The target is a DUF6527 family protein from an unclassified Paenibacillus. Its binding site spans several strands and the loops around them, including the C-terminal tail.

Target sequence: MILHPIEWSAGEKAWRFFCPGCKQFHPIVEGQWQFNGDMERPTFSPSLLVGAGTNEVCHSFIVDGKIQYLSDCFHELAGSTVDMPHSERKGMK

Starting nanobody sequence: DVQLQASGGGSVQAGGSLRLSCVASQNIDIFDSMGWYRQVPGSQRERVALIYVDGTKYAGSVEGRFTISRDNAKNSIYLQMNNLKPEDSAVYYCRAQLYREYWGQGTQVTVSS

Folding the sequences together gives this model.
Amino acid sequence: MILHPIEWSAGEKAWRFFCPGCKQFHPIVEGQWQFNGDMERPTFSPSLLVGAGTNEVCHSFIVDGKIQYLSDCFHELAGSTVDMPHSERKGMK
Amino acid sequence: DVQLQASGGGSVQAGGSLRLSCVASQNIDIFDSMGWYRQVPGSQRERVALIYVDGTKYAGSVEGRFTISRDNAKNSIYLQMNNLKPEDSAVYYCRAQLYREYWGQGTQVTVSS
């Protein structure tokens, strides 16, 4: 799956996707982000900012099933665009 | 909502050890990651250690000296800090990631030479 549902918040849909730059999942909450409804080629707006105020910022746009990393990302994919990966999500052990 | 309580900070001499604890208000197996960051005045928070579904990640400066662990039954993660150096002095923050980032209050670690 590209997008995985988060079952925690009643009444609001939330999703997680695997970020290959951070090697961890990032969340997106519908209502706070606009979603095109395409599970195969997702577009969310506006941009995502994870880790603000830390030395490990991940800043991206999710457009047409791709992650467009901005240059301020801490990881080696900064400034590049990659396909959103298919992944399996499991809880922490 | 999620609350994180960090503890275990204190003062030690260089070469000493401390163990930090972070207790969550709910089961920690729901999180995508948990971990520890540290901050000195005037700087941004620096990642120290993270624990994920599939592994752990450490800052290079602490690798081999610090160990992150968890105990799901106690809703807790821990940071075992060995061979402490003065440059490890900081406020240490517990962090959890779900649909947003949750931060605990800091716990001060002071290492004197």
């Amino acid at each position: 799956m590209i997008l995985h549902p988060i079952e925690w918040s009643a009444g609001e849909k939330a999703w997680r996707f695997f970020c290959p730059g951070c090697k961890q999942f990032h969340p997106i909450v519908e209502g706070q982000w606009q979603f095109n409804g395409d599970m195969e080629r997702p577009t969310f707006s506006p941009s995502l900012l994870v880790g603000a105020g830390t030395n490990e910022v991940c800043h991206s746009f999710i457009v047409d099933g791709k992650i467009q990393y901005l240059s301020d990302c801490f990881h080696e994919l900064a400034g590049s665009t990659v396909d959103m990966p298919h992944s399996e999500r499991k809880g922490m052990k | 909502d999620v609350q994180l309580q960090a503890s275990g900070g204190g003062s030690v001499q260089a070469g000493g050890s401390l163990r930090l604890s972070c207790v969550a208000s709910q089961n920690i197996d729901i999180f995508d990651s948990m971990g520890w960051y540290r901050q000195v005045p005037g700087s941004q928070r620096e990642r120290v250690a993270l624990i994920y579904v599939d592994g752990t990640k450490y800052a290079g400066s602490v690798e081999g000296r610090f160990t992150i662990s968890r105990d799901n039954a106690k809703n807790s993660i821990y940071l075992q800090m060995n061979n402490l150096k003065p440059e490890d002095s900081a406020v240490y923050y517990c962090r959890a990631q779900l649909y947003r980032e949750y931060w605990g209050q800091g716990t001060q670690v002071t290492v004197s030479s």

All structures and binding changes here are computed predictions, and none has been checked by measurement. Numbering is sequential along each chain rather than by an antibody scheme. Each step makes replacements in the template, the best binder so far, and is compared with it.

## Step 1: Position 29

Q: What does Asp29→Phe do in CDR1?

A: It is expected to reduce affinity. Asp29 forms a backbone-to-backbone hydrogen bond with target Met92, while the variant cannot be placed reliably. Phenylalanine has the same backbone groups, so the cost may come from a change in loop shape. The starting design remains the template.

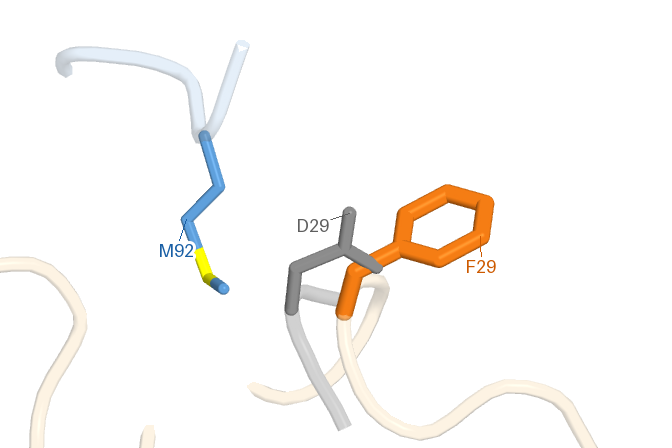
Asp29→Phe beside target Met92, with the old side chain gray, the new one orange and the target blue. Each close-up shows one of several predicted models, with close polar atoms joined by dashes; some don't hold up in repeat predictions, and the text doesn't count them.

## Step 2: Position 99

Q: How does Tyr99→Ile fare in CDR3?

A: The modelled interaction gets stronger, and this becomes the template. Both side chains rest against target Ile6, Trp8 and Val29, a nonpolar patch that the smaller isoleucine may fit more comfortably. Elsewhere, binder Gln97 gains contact with target Pro27, binder Gln44 hydrogen-bonds to the backbone of target Thr54, and binder Arg70 stops packing against target Lys93.

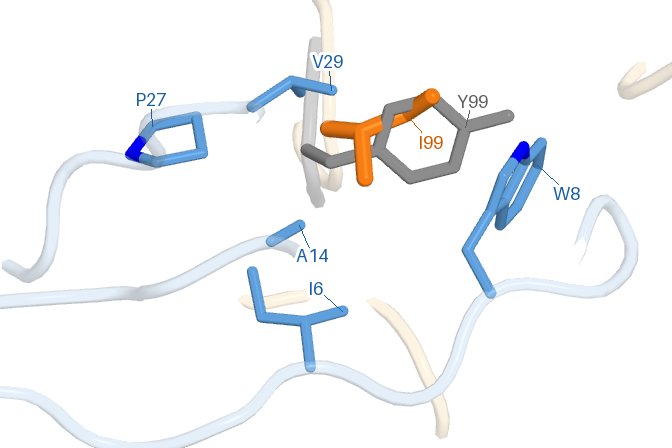
Tyr99→Ile among target Ile6, Trp8, Pro27 and Val29.

## Step 3: Position 101

Q: What follows from Glu101→Arg in CDR3?

A: It is predicted to be strongly deleterious and is discarded. Glu101 hydrogen-bonds to the backbone of target Gly51, presumably accepting from its NH. Arginine's longer, positive side chain cannot act as that acceptor, which may be why no dependable binding arrangement emerges.

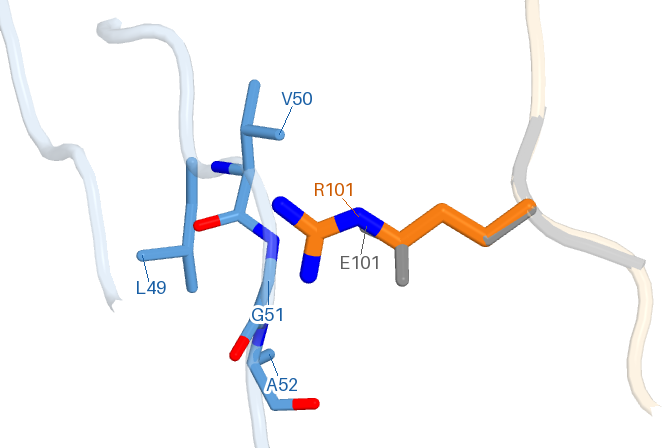
Glu101→Arg laid onto the template's pose, near target Val50, Gly51 and Ala52.

## Step 4: Position 32

Q: What is the effect of Asp32→Pro in CDR1?

A: The modelled interaction gets much weaker, so Asp32 stays. Its carboxylate forms salt bridges with target Arg16 and Arg89, whereas the variant's placement is uncertain. Proline removes the charge and restricts the backbone, and either could contribute.

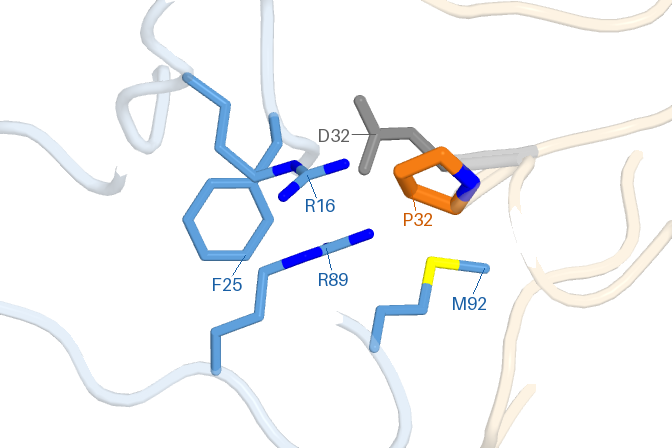
Asp32→Pro laid onto the template's pose, near target Arg16, Phe25 and Arg89.

## Step 5: Position 98

Q: What happens with Leu98→Gly in CDR3?

A: The replacement is predicted to be neutral and is not adopted. Leucine lies against target Ile6 and Trp8, while glycine only grazes target Trp8 and Pro27. New packing of binder Ile30 on target Trp8 and binder Ile99 on target Glu12 may compensate, although binder Asp1 also approaches the like-charged Glu12.

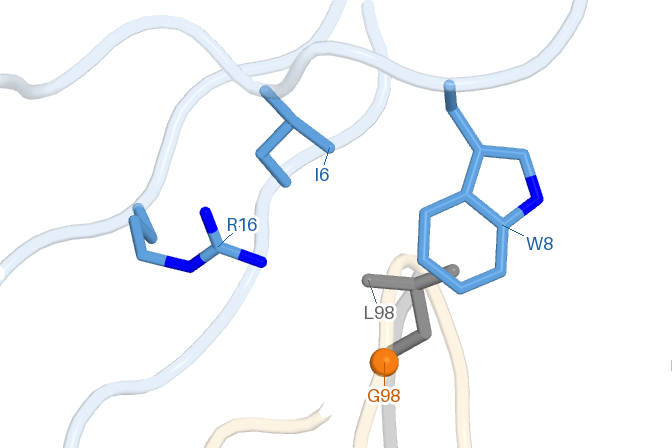
Leu98→Gly beside target Ile6, Trp8 and Arg16.

## Step 6: Positions 31 and 102

Q: How does Phe31→Lys + Tyr102→Asp, in CDR1 and CDR3, affect binding?

A: The pair is expected to reduce affinity greatly and is dropped. Phe31 only brushes target Arg89 and Met92, as Tyr102 does target Trp8, yet the variant has no well-defined binding position. Such light contacts do not explain the loss. The aromatic rings might instead support the binder's own loops.

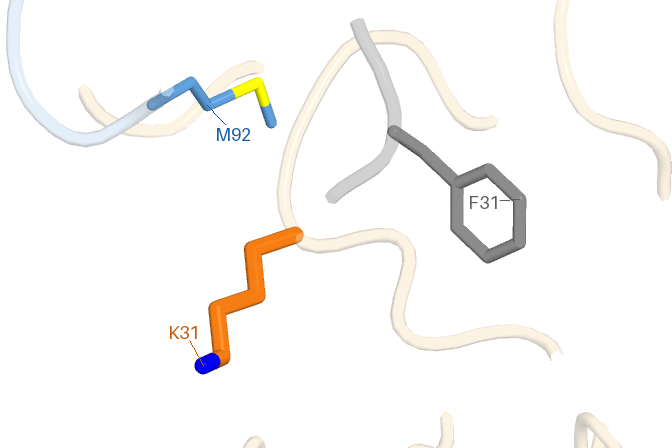
Phe31→Lys laid onto the template's pose, near target Met92.

## Step 7: Positions 32 and 99

Q: What comes of Asp32→Tyr + Ile99→Met, in CDR1 and CDR3?

A: This is computed to be highly unfavorable, and the template stands. The variant cannot be positioned with confidence. Tyrosine lacks the charge that pairs with target Arg16 and Arg89, while methionine offers a more flexible chain to target Ile6, Trp8 and Val29. Lost salt bridges would fit step 4, but neither replacement is tested alone.

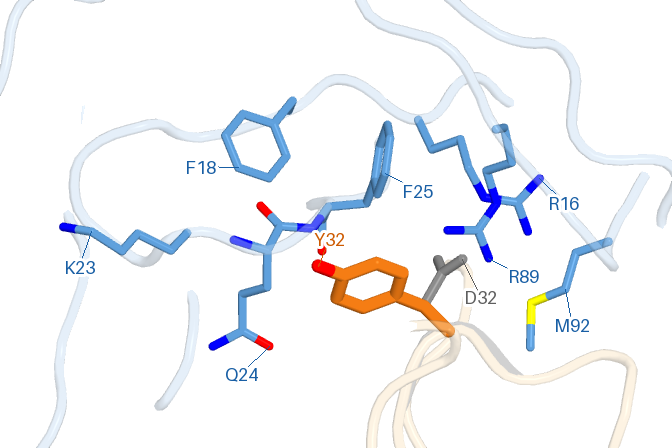
Asp32→Tyr laid onto the template's pose, near target Arg16, Phe25 and Arg89.

## Step 8: Positions 31 and 101

Q: What does Phe31→Trp + Glu101→Leu do in CDR1 and CDR3?

A: The modelled interaction becomes far weaker, and neither replacement is kept. Tryptophan enlarges a residue that skims target Arg89 and Met92, and leucine's side chain cannot hydrogen-bond to target Gly51. No reliable complex emerges. The missing bond is a plausible cause, though the added bulk may also matter.

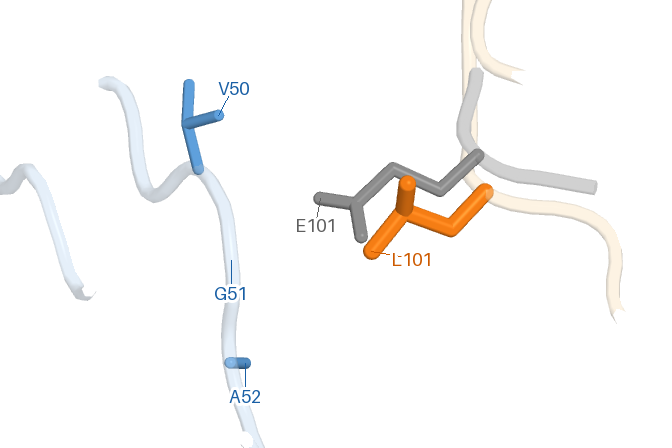
Glu101→Leu beside target Val50, Gly51 and Ala52.

## Step 9: Position 97

Q: How does the design respond to Gln97→Leu in CDR3?

A: Leucine is expected to enhance affinity and joins the template. Old and new residues both sit against target Pro27, with no contacts gained or lost elsewhere. A hydrocarbon side chain probably suits the nonpolar proline ring better than an amide, which is costly to shield from water.

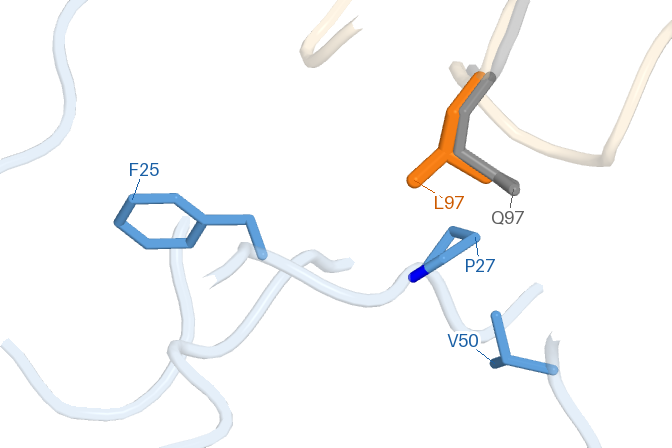
Gln97→Leu beside target Phe25, Pro27 and Val50.

## Step 10: Positions 30 and 97

Q: What results from Ile30→Phe + Leu97→Phe, in CDR1 and CDR3?

A: The pair is predicted to be strongly deleterious and is set aside. Phe30 settles against target Trp8, which isoleucine only grazes, and Phe97 reaches target Val50 as well as Pro27. However, salt bridges disappear between binder Asp32 and target Arg89, and between binder Lys57 and target Glu56. One or both rings may gain local packing by shifting the wider interface.

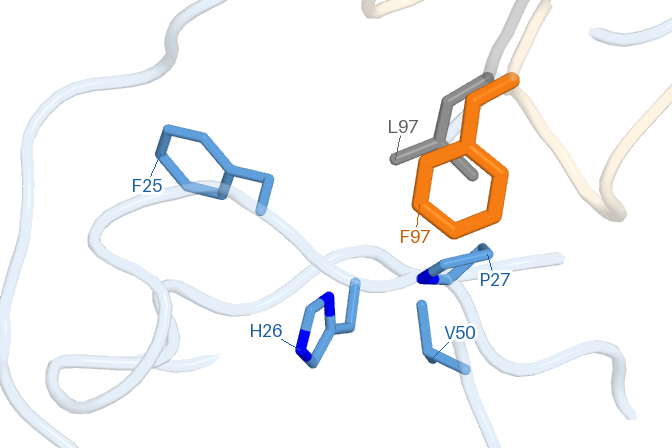
Leu97→Phe among target Phe25, His26, Pro27 and Val50.

## Step 11: Position 101

Q: How does Glu101→Ile fare in CDR3?

A: It is expected to reduce affinity sharply, so glutamate stays. Isoleucine has no side-chain acceptor for the backbone of target Gly51, and the variant's binding position is unresolved. Although target Leu49 and Val50 are nearby, nonpolar bulk apparently cannot stand in for that hydrogen bond.

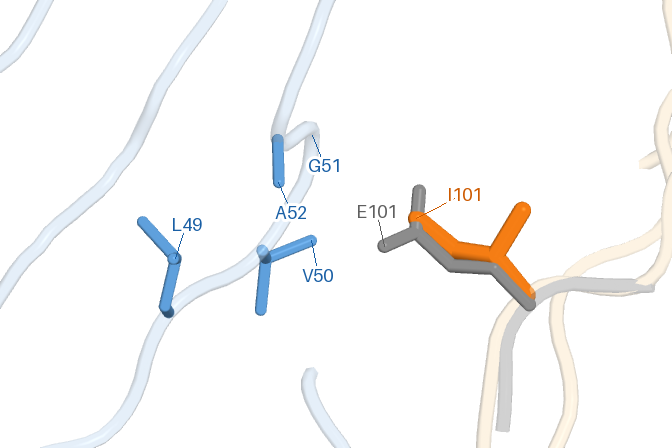
Glu101→Ile laid onto the template's pose, near target Leu49, Val50 and Gly51.

## Step 12: Positions 52 and 101

Q: What is the effect of Tyr52→Lys + Glu101→Val, in CDR2 and CDR3?

A: The combination is computed to be very unfavorable and is rejected. It removes both the ring that lies against target Gln24 and the carboxylate that bonds to target Gly51, leaving no trustworthy placement. This agrees with the other replacements of Glu101, so it says little about lysine at position 52.

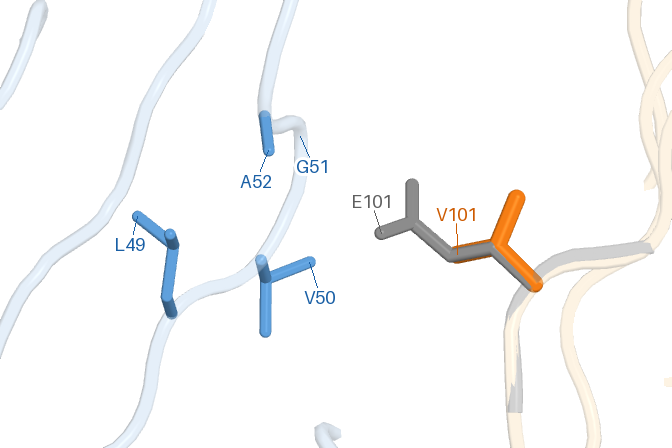
Glu101→Val laid onto the template's pose, near target Val50, Gly51 and Ala52.

## Step 13: Position 53

Q: What does Val53→Ser do in CDR2?

A: The modelled interaction gets weaker, and valine is retained. It nestles against Lys90, Gly91 and Met92 in the target's tail, whereas serine hardly reaches target Lys93. Binder Arg70 also loses its packing on target Met92, and binder Lys57 its salt bridge to target Glu56. A small polar side chain probably gives the tail too little support.

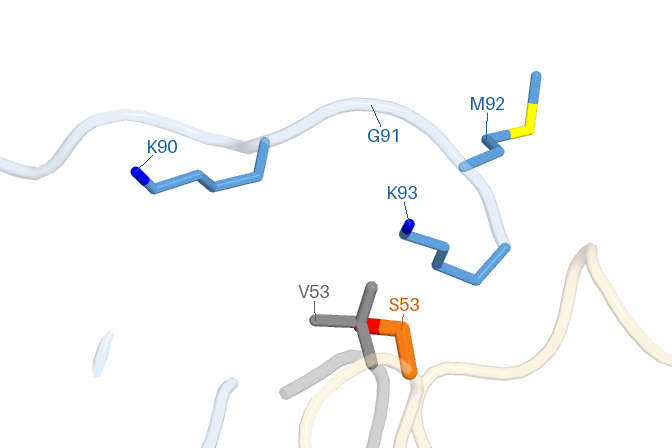
Val53→Ser beside target Lys90, Gly91, Met92 and Lys93.

## Step 14: Position 101

Q: What happens with Glu101→Asp in CDR3?

A: It is predicted to be deleterious and is not kept. Aspartate preserves the charge but loses the bond to target Gly51 and finds no lasting contact. The salt bridge from binder Lys57 to target Glu56 also goes. Being one methylene shorter, aspartate probably lacks the reach, though its predicted cost is milder than that of arginine or isoleucine.

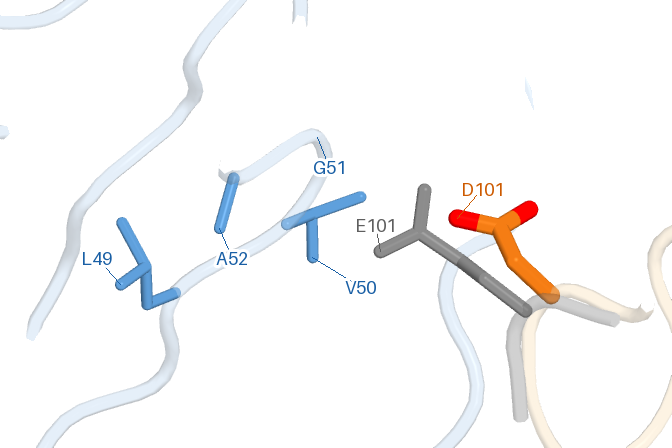
Glu101→Asp beside target Val50, Gly51 and Ala52.

## Step 15: Positions 52 and 54

Q: How does Tyr52→Arg + Asp54→Thr in CDR2 affect binding?

A: The pair is expected to enhance affinity greatly, and both enter the template. Arg52 keeps tyrosine's contact with target Gln24, hydrogen-bonds to the backbone of target Cys22, and pairs its own backbone with that of target Lys93. Where Asp54 has no stable partner, binder Thr54 meets target Phe18 and Lys23 and hydrogen-bonds to the latter's backbone.

Nearby, binder Phe31 and Ile51 now press against target Met92, and binder Ser33 hydrogen-bonds to target Gln24, although binder Gln44 loses its bond to target Thr54. Arginine's donors and threonine's mix of hydroxyl and methyl plausibly suit exposed backbone beside an aromatic ring. Their contributions cannot be separated.

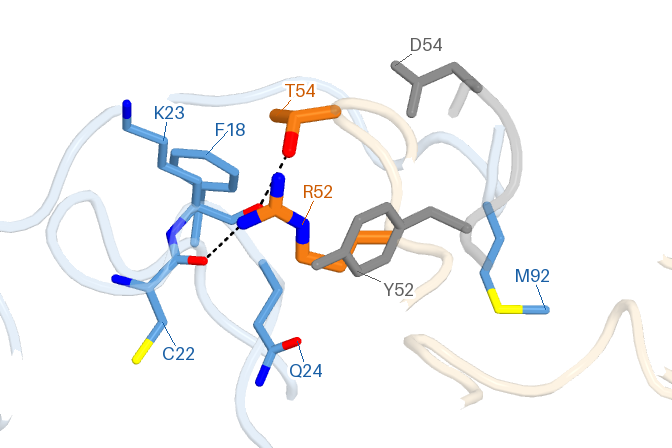
Tyr52→Arg + Asp54→Thr among target Phe18, Cys22, Lys23, Gln24 and Met92.

## Step 16: Position 30

Q: What follows from Ile30→Lys in CDR1?

A: Predicted affinity is about unchanged, and the template keeps isoleucine. Ile30 now leans on target Trp8, while lysine only skirts target Arg16 and Arg89. Binder Leu98 also loses its packing on Trp8. These particular contacts seem dispensable, consistent with step 5.

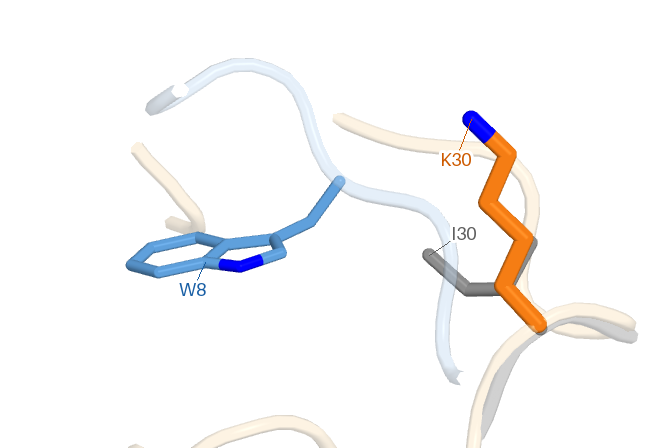
Ile30→Lys beside target Trp8.

## Step 17: Positions 28 and 102

Q: What comes of Ile28→Gln + Tyr102→Thr, in CDR1 and CDR3?

A: The modelled interaction gets much weaker, so both are discarded. Position 28 grazes target Met92 before and after, position 102 loses a faint contact with target Trp8, and binder Val53 comes off target Phe18. These small changes hardly explain the outcome. Tyr102 is also replaced in step 6, suggesting a structural role, but neither step isolates it.

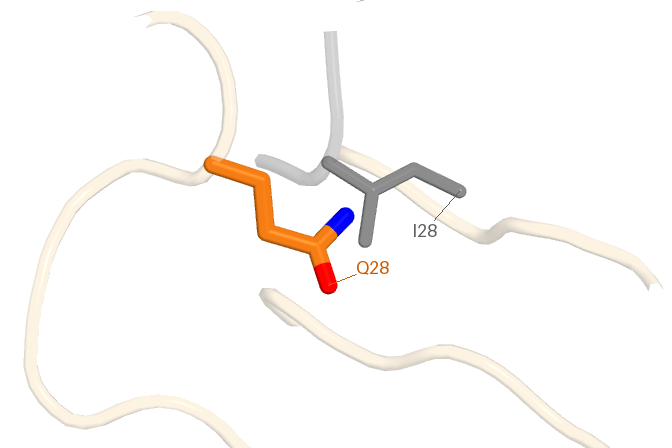
Ile28→Gln, with no target residue close enough to be drawn.

## Step 18: Positions 30 and 31

Q: How does Ile30→Met + Phe31→Ile fare in CDR1?

A: It is computed to be unfavorable, and the template is unchanged. Position 30 trades packing on target Trp8 for hydrogen bonds from its backbone to target Arg16 and Arg89. Ile31 only brushes target Met92, where phenylalanine sits closely, and binder Val53 leaves target Phe18. Since position 30 tolerates lysine, losing Phe31 is the likelier cause, though this is unproven.

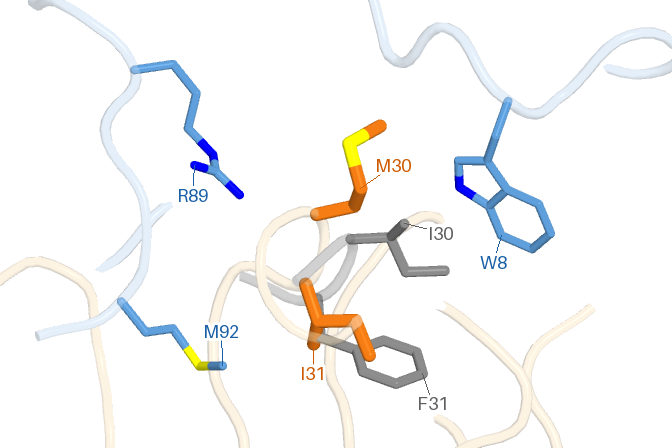
Ile30→Met + Phe31→Ile near target Trp8, Arg89 and Met92.

## The resulting design

The best design overall carries Tyr52→Arg + Asp54→Thr + Gln97→Leu + Tyr99→Ile. Its interface is modelled with confidence, and it is predicted to bind far more strongly than the starting nanobody.

Final sequence: DVQLQASGGGSVQAGGSLRLSCVASQNIDIFDSMGWYRQVPGSQRERVALIRVTGTKYAGSVEGRFTISRDNAKNSIYLQMNNLKPEDSAVYYCRALLIREYWGQGTQVTVSS

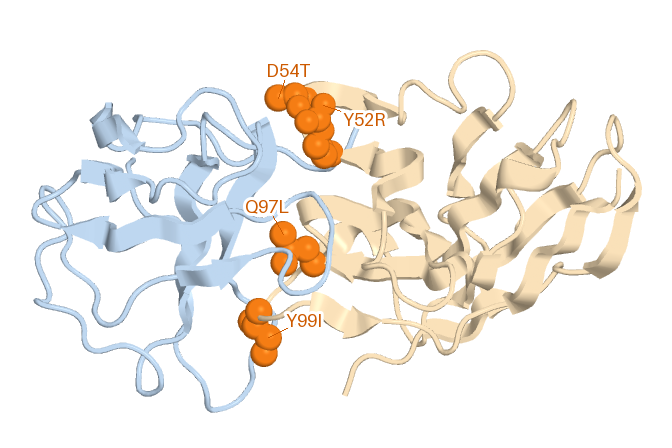
The whole final complex, with the target pale blue, the binder pale orange and side chains that differ from the start as orange spheres.

## What the target wants

The predictions favor well-placed acidic side chains on the binder: Asp32 to pair with target Arg16 and Arg89, and Glu101 to reach the backbone of target Gly51. In CDR3 they also favor medium-sized aliphatic residues, with Leu97 on target Pro27 and Ile99 on target Ile6 and Trp8.

In CDR2, they favor Arg52 and Thr54 together, hydrogen-bonding to the backbone of target Cys22 and Lys23, with nonpolar Val53 against the target's aromatic residues and tail. Binder framework residues Tyr37, Gln44 through Arg47 and Trp103 hold the target loop from Gly53 to Glu56, though no step tests them. Binder positions 30 and 98 each tolerate the single replacement tried.

The predictions argue against replacing Asp32, shortening Glu101 or removing its negative charge, and making position 53 small and polar. They also disfavor placing phenylalanine at both 30 and 97, despite the added packing. Binder Phe31 and Tyr102 are best left alone, since every pair that replaces either is predicted to be deleterious, although their individual roles remain uncertain.